The binder covers a surface of helices and loops, with both hydrophobic and polar side chains, on an excisionase-family DNA binding domain-containing protein from Bacteroidota.

Target: MSSNIRIERVCQYCGTKFIAKTIVTRYCSHSCNRKAYKLEQRNKKIDYIRYAVRNIEELKYQSIGPPIYLTVKETSAILKCSTKMVYFLITTSRLKAINLSVRKTRINVLDLALIY

Starting design, a 78-residue minibinder: DLEIQIFGLALQVAVLRLRGASRRRIRAAERRLLDFVRRNASGEEDRGLRREAREILRIRDPEEQIEAIRRKRERHAQ

Predicted structure:
């Protein structure tokens, strides 16, 4: 029942072909595994820094006064598009939104201005 | 990015007017826009932005106000 197949794979870090003992092996060596892990951690840190910088700017806007939230219907009227398009923008991360419940999507007016 | 922030605050004023918010809430939003402009767009190079913010605030009809913001954003995007 155990596999005796050695599988040729491409290392996901360096791109070198190698023989893997399992179908889940991603890297040709421990060194490439470590390098891929470090790169992934660096990319996560960079993404977090970008997110944190953006959120500081949003907090600056919000600290001026209370946030104003729109419904999907109100957002569609301002953008002159369908509510379907508004959900598409949210789903594709082009427009930030919060969900208070399954049917209660809200859009911050200042986030709308980023794409308006 | 100053233009986007100014027009975002202006859009807040228009949304509050569209919803029939209290005069106090609308005036507070107008003050937030004007205070932001005073603090962040006070230079000679920003004279046009200050003028545009004031032009938007003179519009009383909220739908007309939203359309004015859209037109100004389109000119700045070109």
């Amino acid at each position: 029942m155990s596999s005796n197949i050695r599988i040729e794979r491409v290392c996901q870090y360096c791109g070198t072909k190698f023989i893997a003992k399992t179908i889940v092996t991603r890297y040709c060596s421990h060194s490439c595994n470590r390098k891929a892990y470090k790169l992934e951690q660096r990319n996560k840190k960079i993404d977090y820094i970008r997110y944190a910088v953006r959120n500081i700017e949003e907090l600056k806007y919000q600290s001026i006064g209370p946030p104003i939230y729109l419904t999907v219907k109100e957002t569609s009227a301002i953008l002159k598009c369908s509510t379907k398009m508004v959900y598409f923008l949210i789903t594709t991360s082009r427009l930030k939104a919060i969900n208070l419940s399954v049917r209660k999507t809200r859009i911050n007016v200042l986030d709308l201005a980023l794409i308006y | 990015d100053l233009e986007i922030q100014i027009f975002g605050l202006a859009l807040q004023v228009a949304v509050l007017r569209l919803r029939g918010a209290s005069r106090r809430r609308i005036r507070a939003a107008e003050r937030r826009l004007l205070d932001f402009v005073r603090r962040n767009a006070s230079g000679e190079e920003d004279r046009g932005l200050r003028r545009e913010a004031r032009e938007i605030l003179r519009i009383r009809d909220p739908e007309e106000q939203i359309e004015a913001i859209r037109r100004k954003r389109e000119r700045h995007a070109q």

Every structure and binding outcome here is computed, not measured. Edits are made to the working design, the best binder so far.

## Design 1

The starting design has no reliable pose, so the contacts of its Q5, in helix 1, are unknown. What does Q5L do?

It is predicted to bind better and becomes the working design. L5 makes no steady target contact, so contacts do not explain the gain; leucine may stabilize the helix.

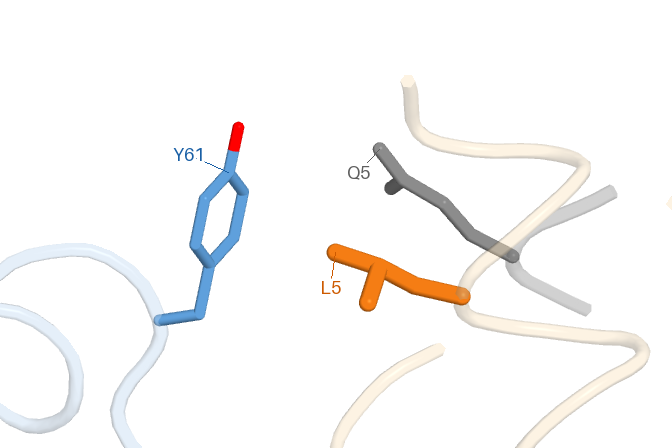
Q5L near target Y61, with the old side chain gray, the new one orange and target residues blue. The close-ups each come from a single predicted structure, whose polar contacts are dashed; the description keeps to bonds found in a majority of the models.

## Design 2

Binder R25, in helix 2, has no steady partner on the target. Does R25A matter?

Predicted affinity is about the same, and the edit is not kept. Alanine also lacks a partner, suggesting little is at stake here in this pose.

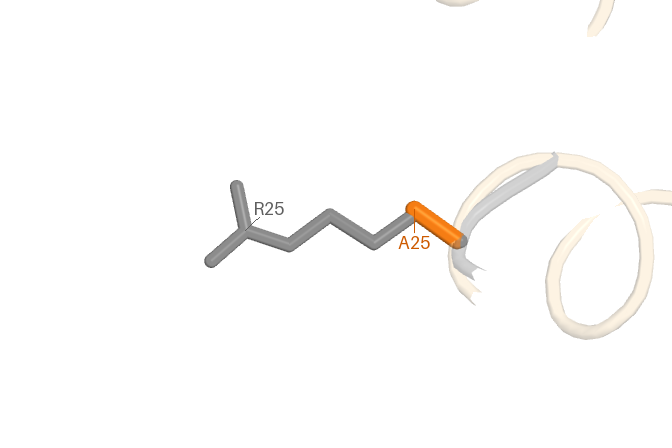
R25A, with the old binder overlaid on the new pose and no target residue close enough to draw.

## Design 3

In helix 1, I4 rests on target L114 and V15 on target L70, while D35 in helix 2 has no lasting contact. How does I4W+V15W+D35N fare?

It is predicted to bind far worse and is dropped. No reliable pose remains. The tryptophans may be too bulky for the interface, though no single edit can be blamed.

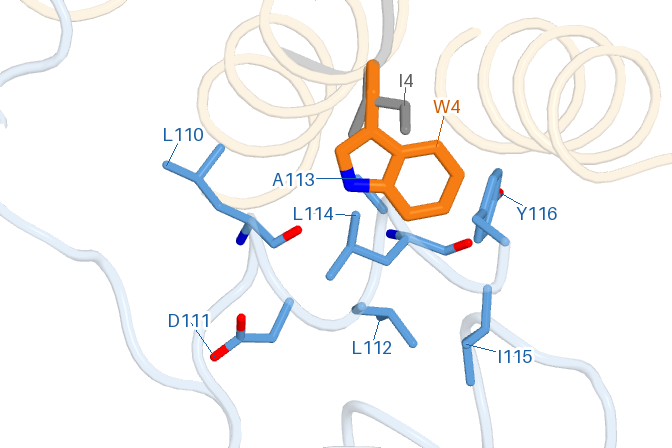
I4W overlaid on the earlier pose, beside target residues L110 through Y116.

## Design 4

G8, in helix 1, grazes target V109, L110 and A113. What follows from G8A?

The edit is expected to hurt, so glycine stays. A8 presses against target L110 and binder L11 gains target A113, but binder R73 nears the like-charged target R42. Even a methyl group may disturb the close fit of the helix.

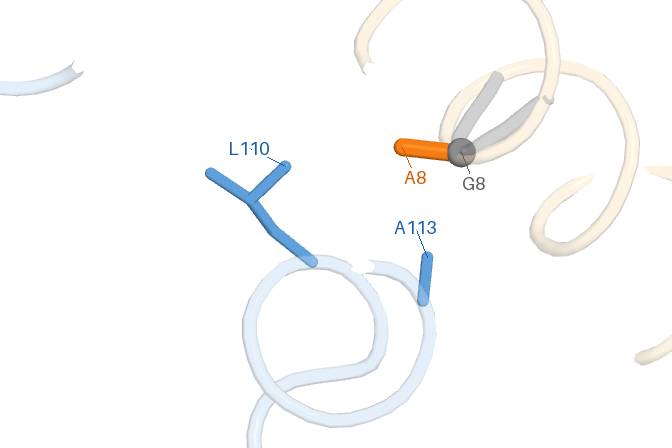
G8A beside target L110 and A113, with the old binder overlaid on the new pose.

## Design 5

Binder L5 has no steady contact, V15 meets target L70, and R32 in helix 2 lies against target I64. What about L5F+V15G+R32W?

By the model, this design is far less likely to bind and is set aside. It finds no dependable pose. Glycine could cost both packing and helix stability, but either new aromatic ring may contribute.

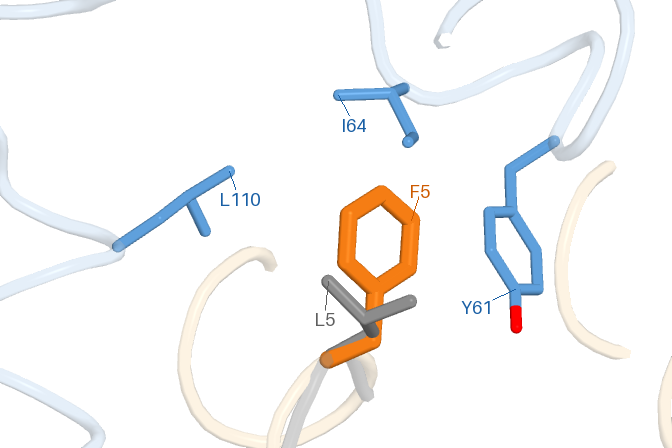
L5F overlaid on the earlier pose, with target Y61, I64 and L110.

## Design 6

Binder G8 brushes the target, L11 sits against target V109 and L112, and R39 in helix 2 skims target Q62 and S63. What does G8N+L11F+R39M do?

Predicted affinity is far lower, and the edits are discarded. The binder's placement becomes uncertain. Crowding at position 8 would fit G8A, though the other edits cloud the cause.

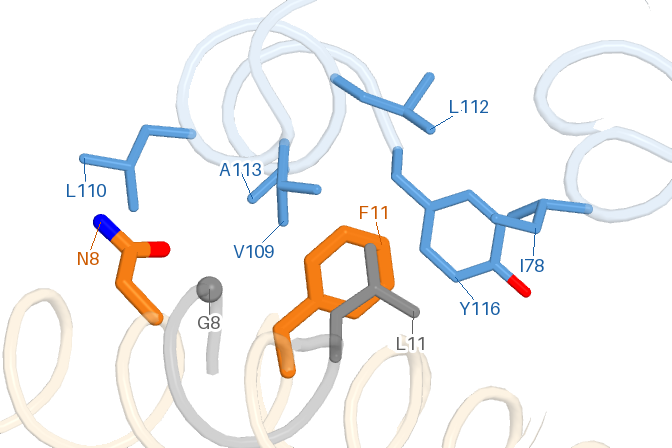
L11F and G8N with target I78, V109, L110, L112, A113 and Y116.

## Design 7

A28, in helix 2, makes no stable target contact. Does adding a charge with A28E change anything?

It is predicted to be tolerated, with no clear gain, and is not kept. The glutamate finds no partner either and probably faces solvent.

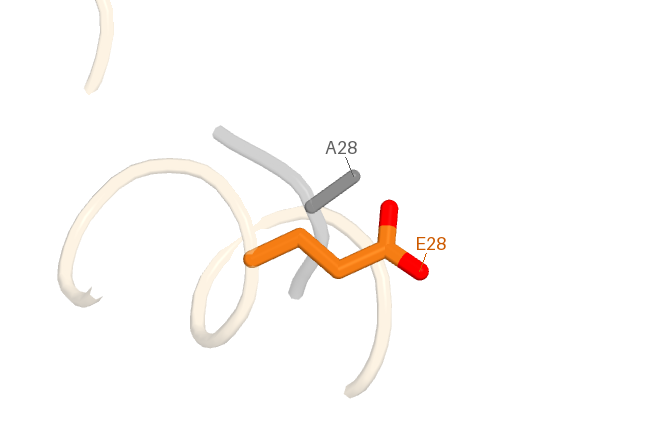
A28E, with no target residue near enough to draw.

## Design 8

Binder L5 lacks a steady partner and L16 touches target I68. In helix 4, I66 touches target I78 and Y116, with a backbone hydrogen bond to the latter. How does L5Q+L16E+I66V fare?

The combination is predicted to be very damaging and is dropped. No convincing pose emerges. It undoes the earlier leucine gain, puts charge beside a hydrophobic residue and shortens a packing side chain, any of which could matter.

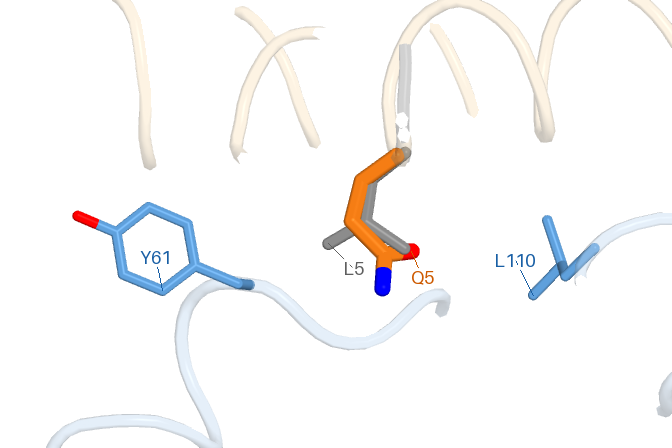
L5Q with target Y61 and L110.

## Design 9

Binder loop residues D1 and D46, and E63 in helix 4, all lack steady target contacts. What comes of D1M+D46H+E63D?

It is predicted to bind far better and becomes the working design. The pose shifts, and M1 nestles against target Y48, Y51, A52 and N55. Binder E3 hydrogen-bonds to target Y48, I4 trades target L114 for Y48, L5 reaches target N55, and L9 leaves target I64. Binder H46 and D63 find no partners, so methionine's flexible, nonpolar chain is the likeliest cause, though it is not tested alone.

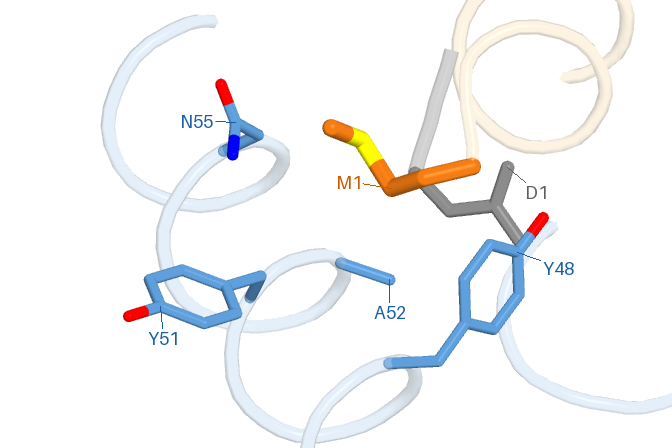
D1M with target Y48, Y51, A52 and N55, the old binder overlaid on the new pose.

## Design 10

Binder A28 still has no steady contact. What does A28E do in the shifted pose?

Predicted affinity again hardly moves, and alanine stays. Glutamate still engages nothing on the target, which probably explains the indifference.

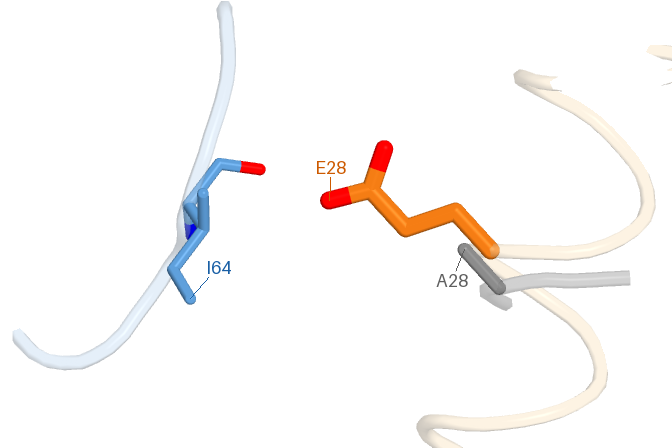
A28E with target I64.

## Design 11

Binder R25 now lies against target P66 and hydrogen-bonds to its backbone, while K72 in helix 4 has no steady contact. How does R25A+K72F fare?

The pair is predicted to be advantageous and joins the working design. Neither new residue holds the target. Elsewhere, binder F7 gains target L112 and A113, while binder F36 loses target L59. The benefit may be indirect and cannot be assigned to either edit.

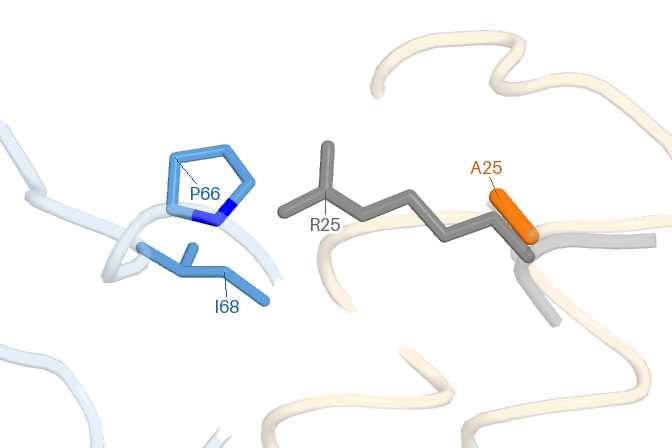
R25A with target P66 and I68.

## Design 12

Binder G8 still lightly touches target V109, L110 and A113. What happens with G8I?

Predicted affinity is far lower, so glycine remains. Isoleucine contacts target L110 and A113, but the pose shifts, and binder M1 exchanges target Y48 and Y51 for I49. The branched side chain probably levers helix 1 out of position.

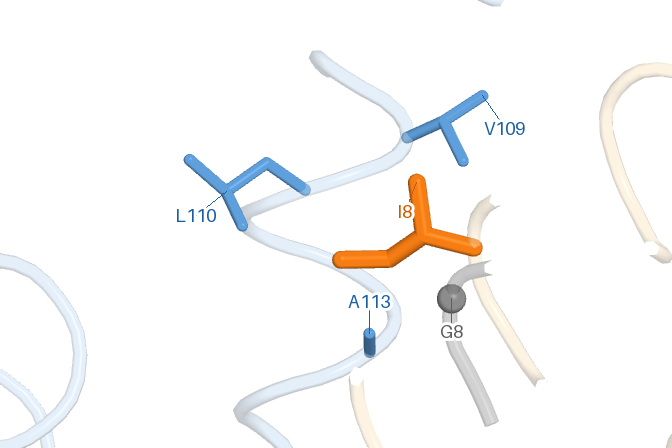
G8I with target V109, L110 and A113.

## Design 13

R19, in helix 1, forms a salt bridge with target E74 and a hydrogen bond to the backbone of target Y69. What does R19F do?

This edit is expected to hurt badly and is rejected. The model no longer places the binder reliably. Phenylalanine can make neither polar interaction, suggesting that arginine anchors this end of the helix.

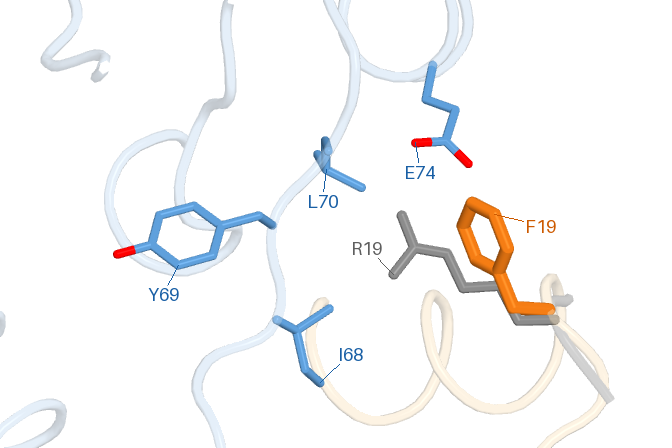
R19F overlaid on the earlier pose, with target I68, Y69, L70 and E74.

## Design 14

Binder R32 just reaches target S63, and A77 in helix 4 has no steady contact. What about R32L+A77W?

It is predicted to bind worse and is not kept. L32 has no stable partner, W77 leans on target Y116, and binder R73 hydrogen-bonds to the backbone of target I115. These added contacts do not explain the decline.

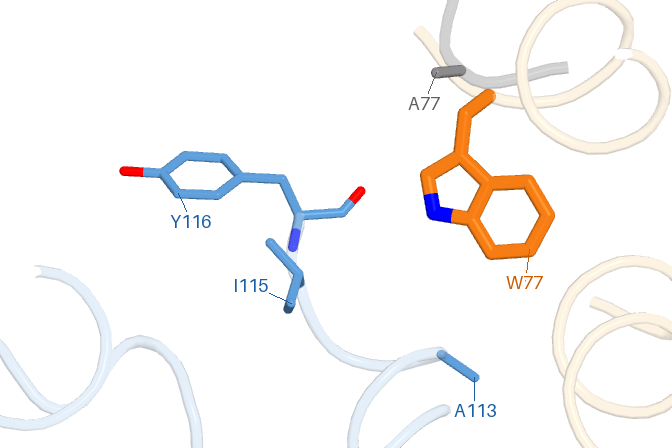
A77W with target A113, I115 and Y116.

## Design 15

Binder E3 grazes target Y48, R19 holds target Y69 and E74, and R32 brushes target S63. What results from E3S+R19V+R32L?

The design is far less likely to bind, by the model, and is dropped. Its pose is unresolved. Losing the polar bonds of R19 would fit R19F, although the other edits may add to the cost.

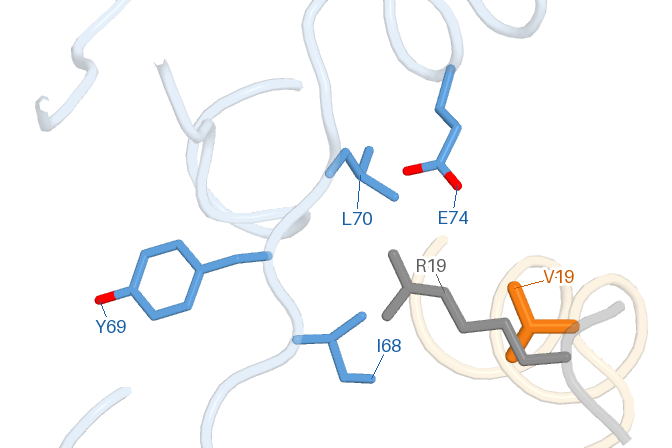
R19V with target I68, Y69, L70 and E74.

## Design 16

Binder M1 touches target Y48, Y51, A52 and N55, with a backbone hydrogen bond to Y48, while G8 skims target V109, L110 and A113. How does M1F+G8V fare?

It is predicted to bind far worse, and the working design stands. F1 contacts target A52 and I56, V8 meets target V109 and L110, and binder L5 loses target N55 and L59. Bulk at position 8 may again displace the helix, so phenylalanine cannot be judged separately.

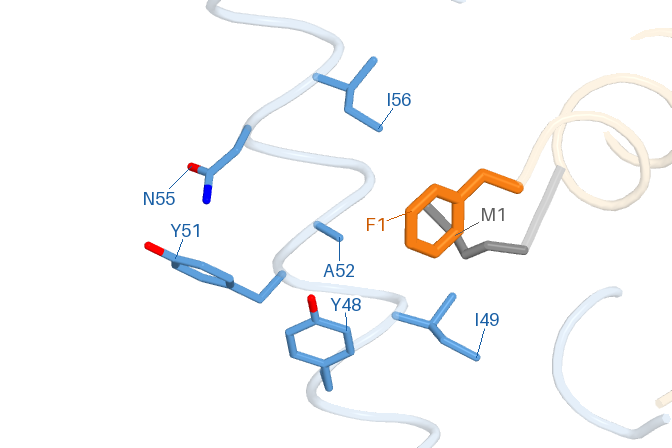
M1F with target Y48, I49, Y51, A52, N55 and I56.

## Design 17

Binder M1 holds the patch around target Y48, and I4 sits among target Y48, I56 and A113. What does M1D+I4K do?

Predicted affinity is far lower, and neither edit is kept. D1 has no steady contact, K4 retains only target A113, and binder L5 and L9 both lose target L59. Charged side chains probably suit this largely nonpolar patch poorly.

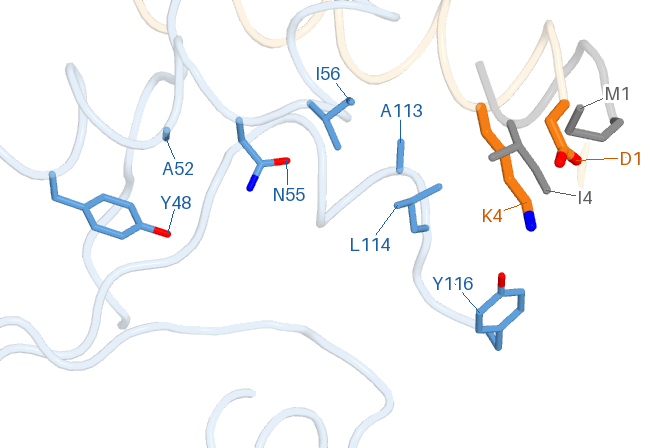
I4K and M1D with target residues including Y48, A52, N55, I56 and A113.

## What the target wants

The best overall is design 11, which carries D1M+Q5L+R25A+D46H+E63D+K72F. It has a confidently modelled interface and is predicted to bind far better than the start.

Final design: MLEILIFGLALQVAVLRLRGASRRAIRAAERRLLDFVRRNASGEEHRGLRREAREILRIRDPDEQIEAIRRFRERHAQ

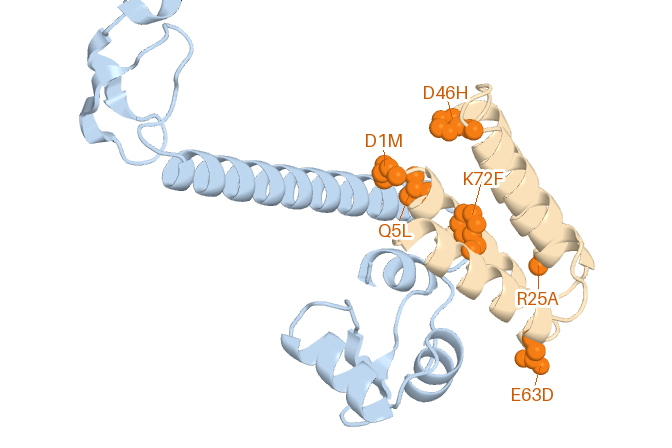
The final complex, with the target pale blue, the binder pale orange and side chains changed from the start as orange spheres.

The predictions favor a hydrophobic face along binder helix 1. M1, I4, L5 and L9 cover the target from Y48 to L59; F7, L11 and Q12 meet the region from V109 to A113; and V15 and L16 cover target I68 and L70. Arginine is favored at binder position 19, where it bonds to target E74 and the Y69 backbone. In helix 4, I66 and R70 contact target I78, E67 pairs with target K80, and R73 rests on target Y116, though none is tested alone.

The predictions also favor glycine at binder position 8, where even alanine is costly. With less certainty, because the edits come in groups, they argue against charge at positions 1, 4 and 16, tryptophan at 4 and 15, and glycine at 15.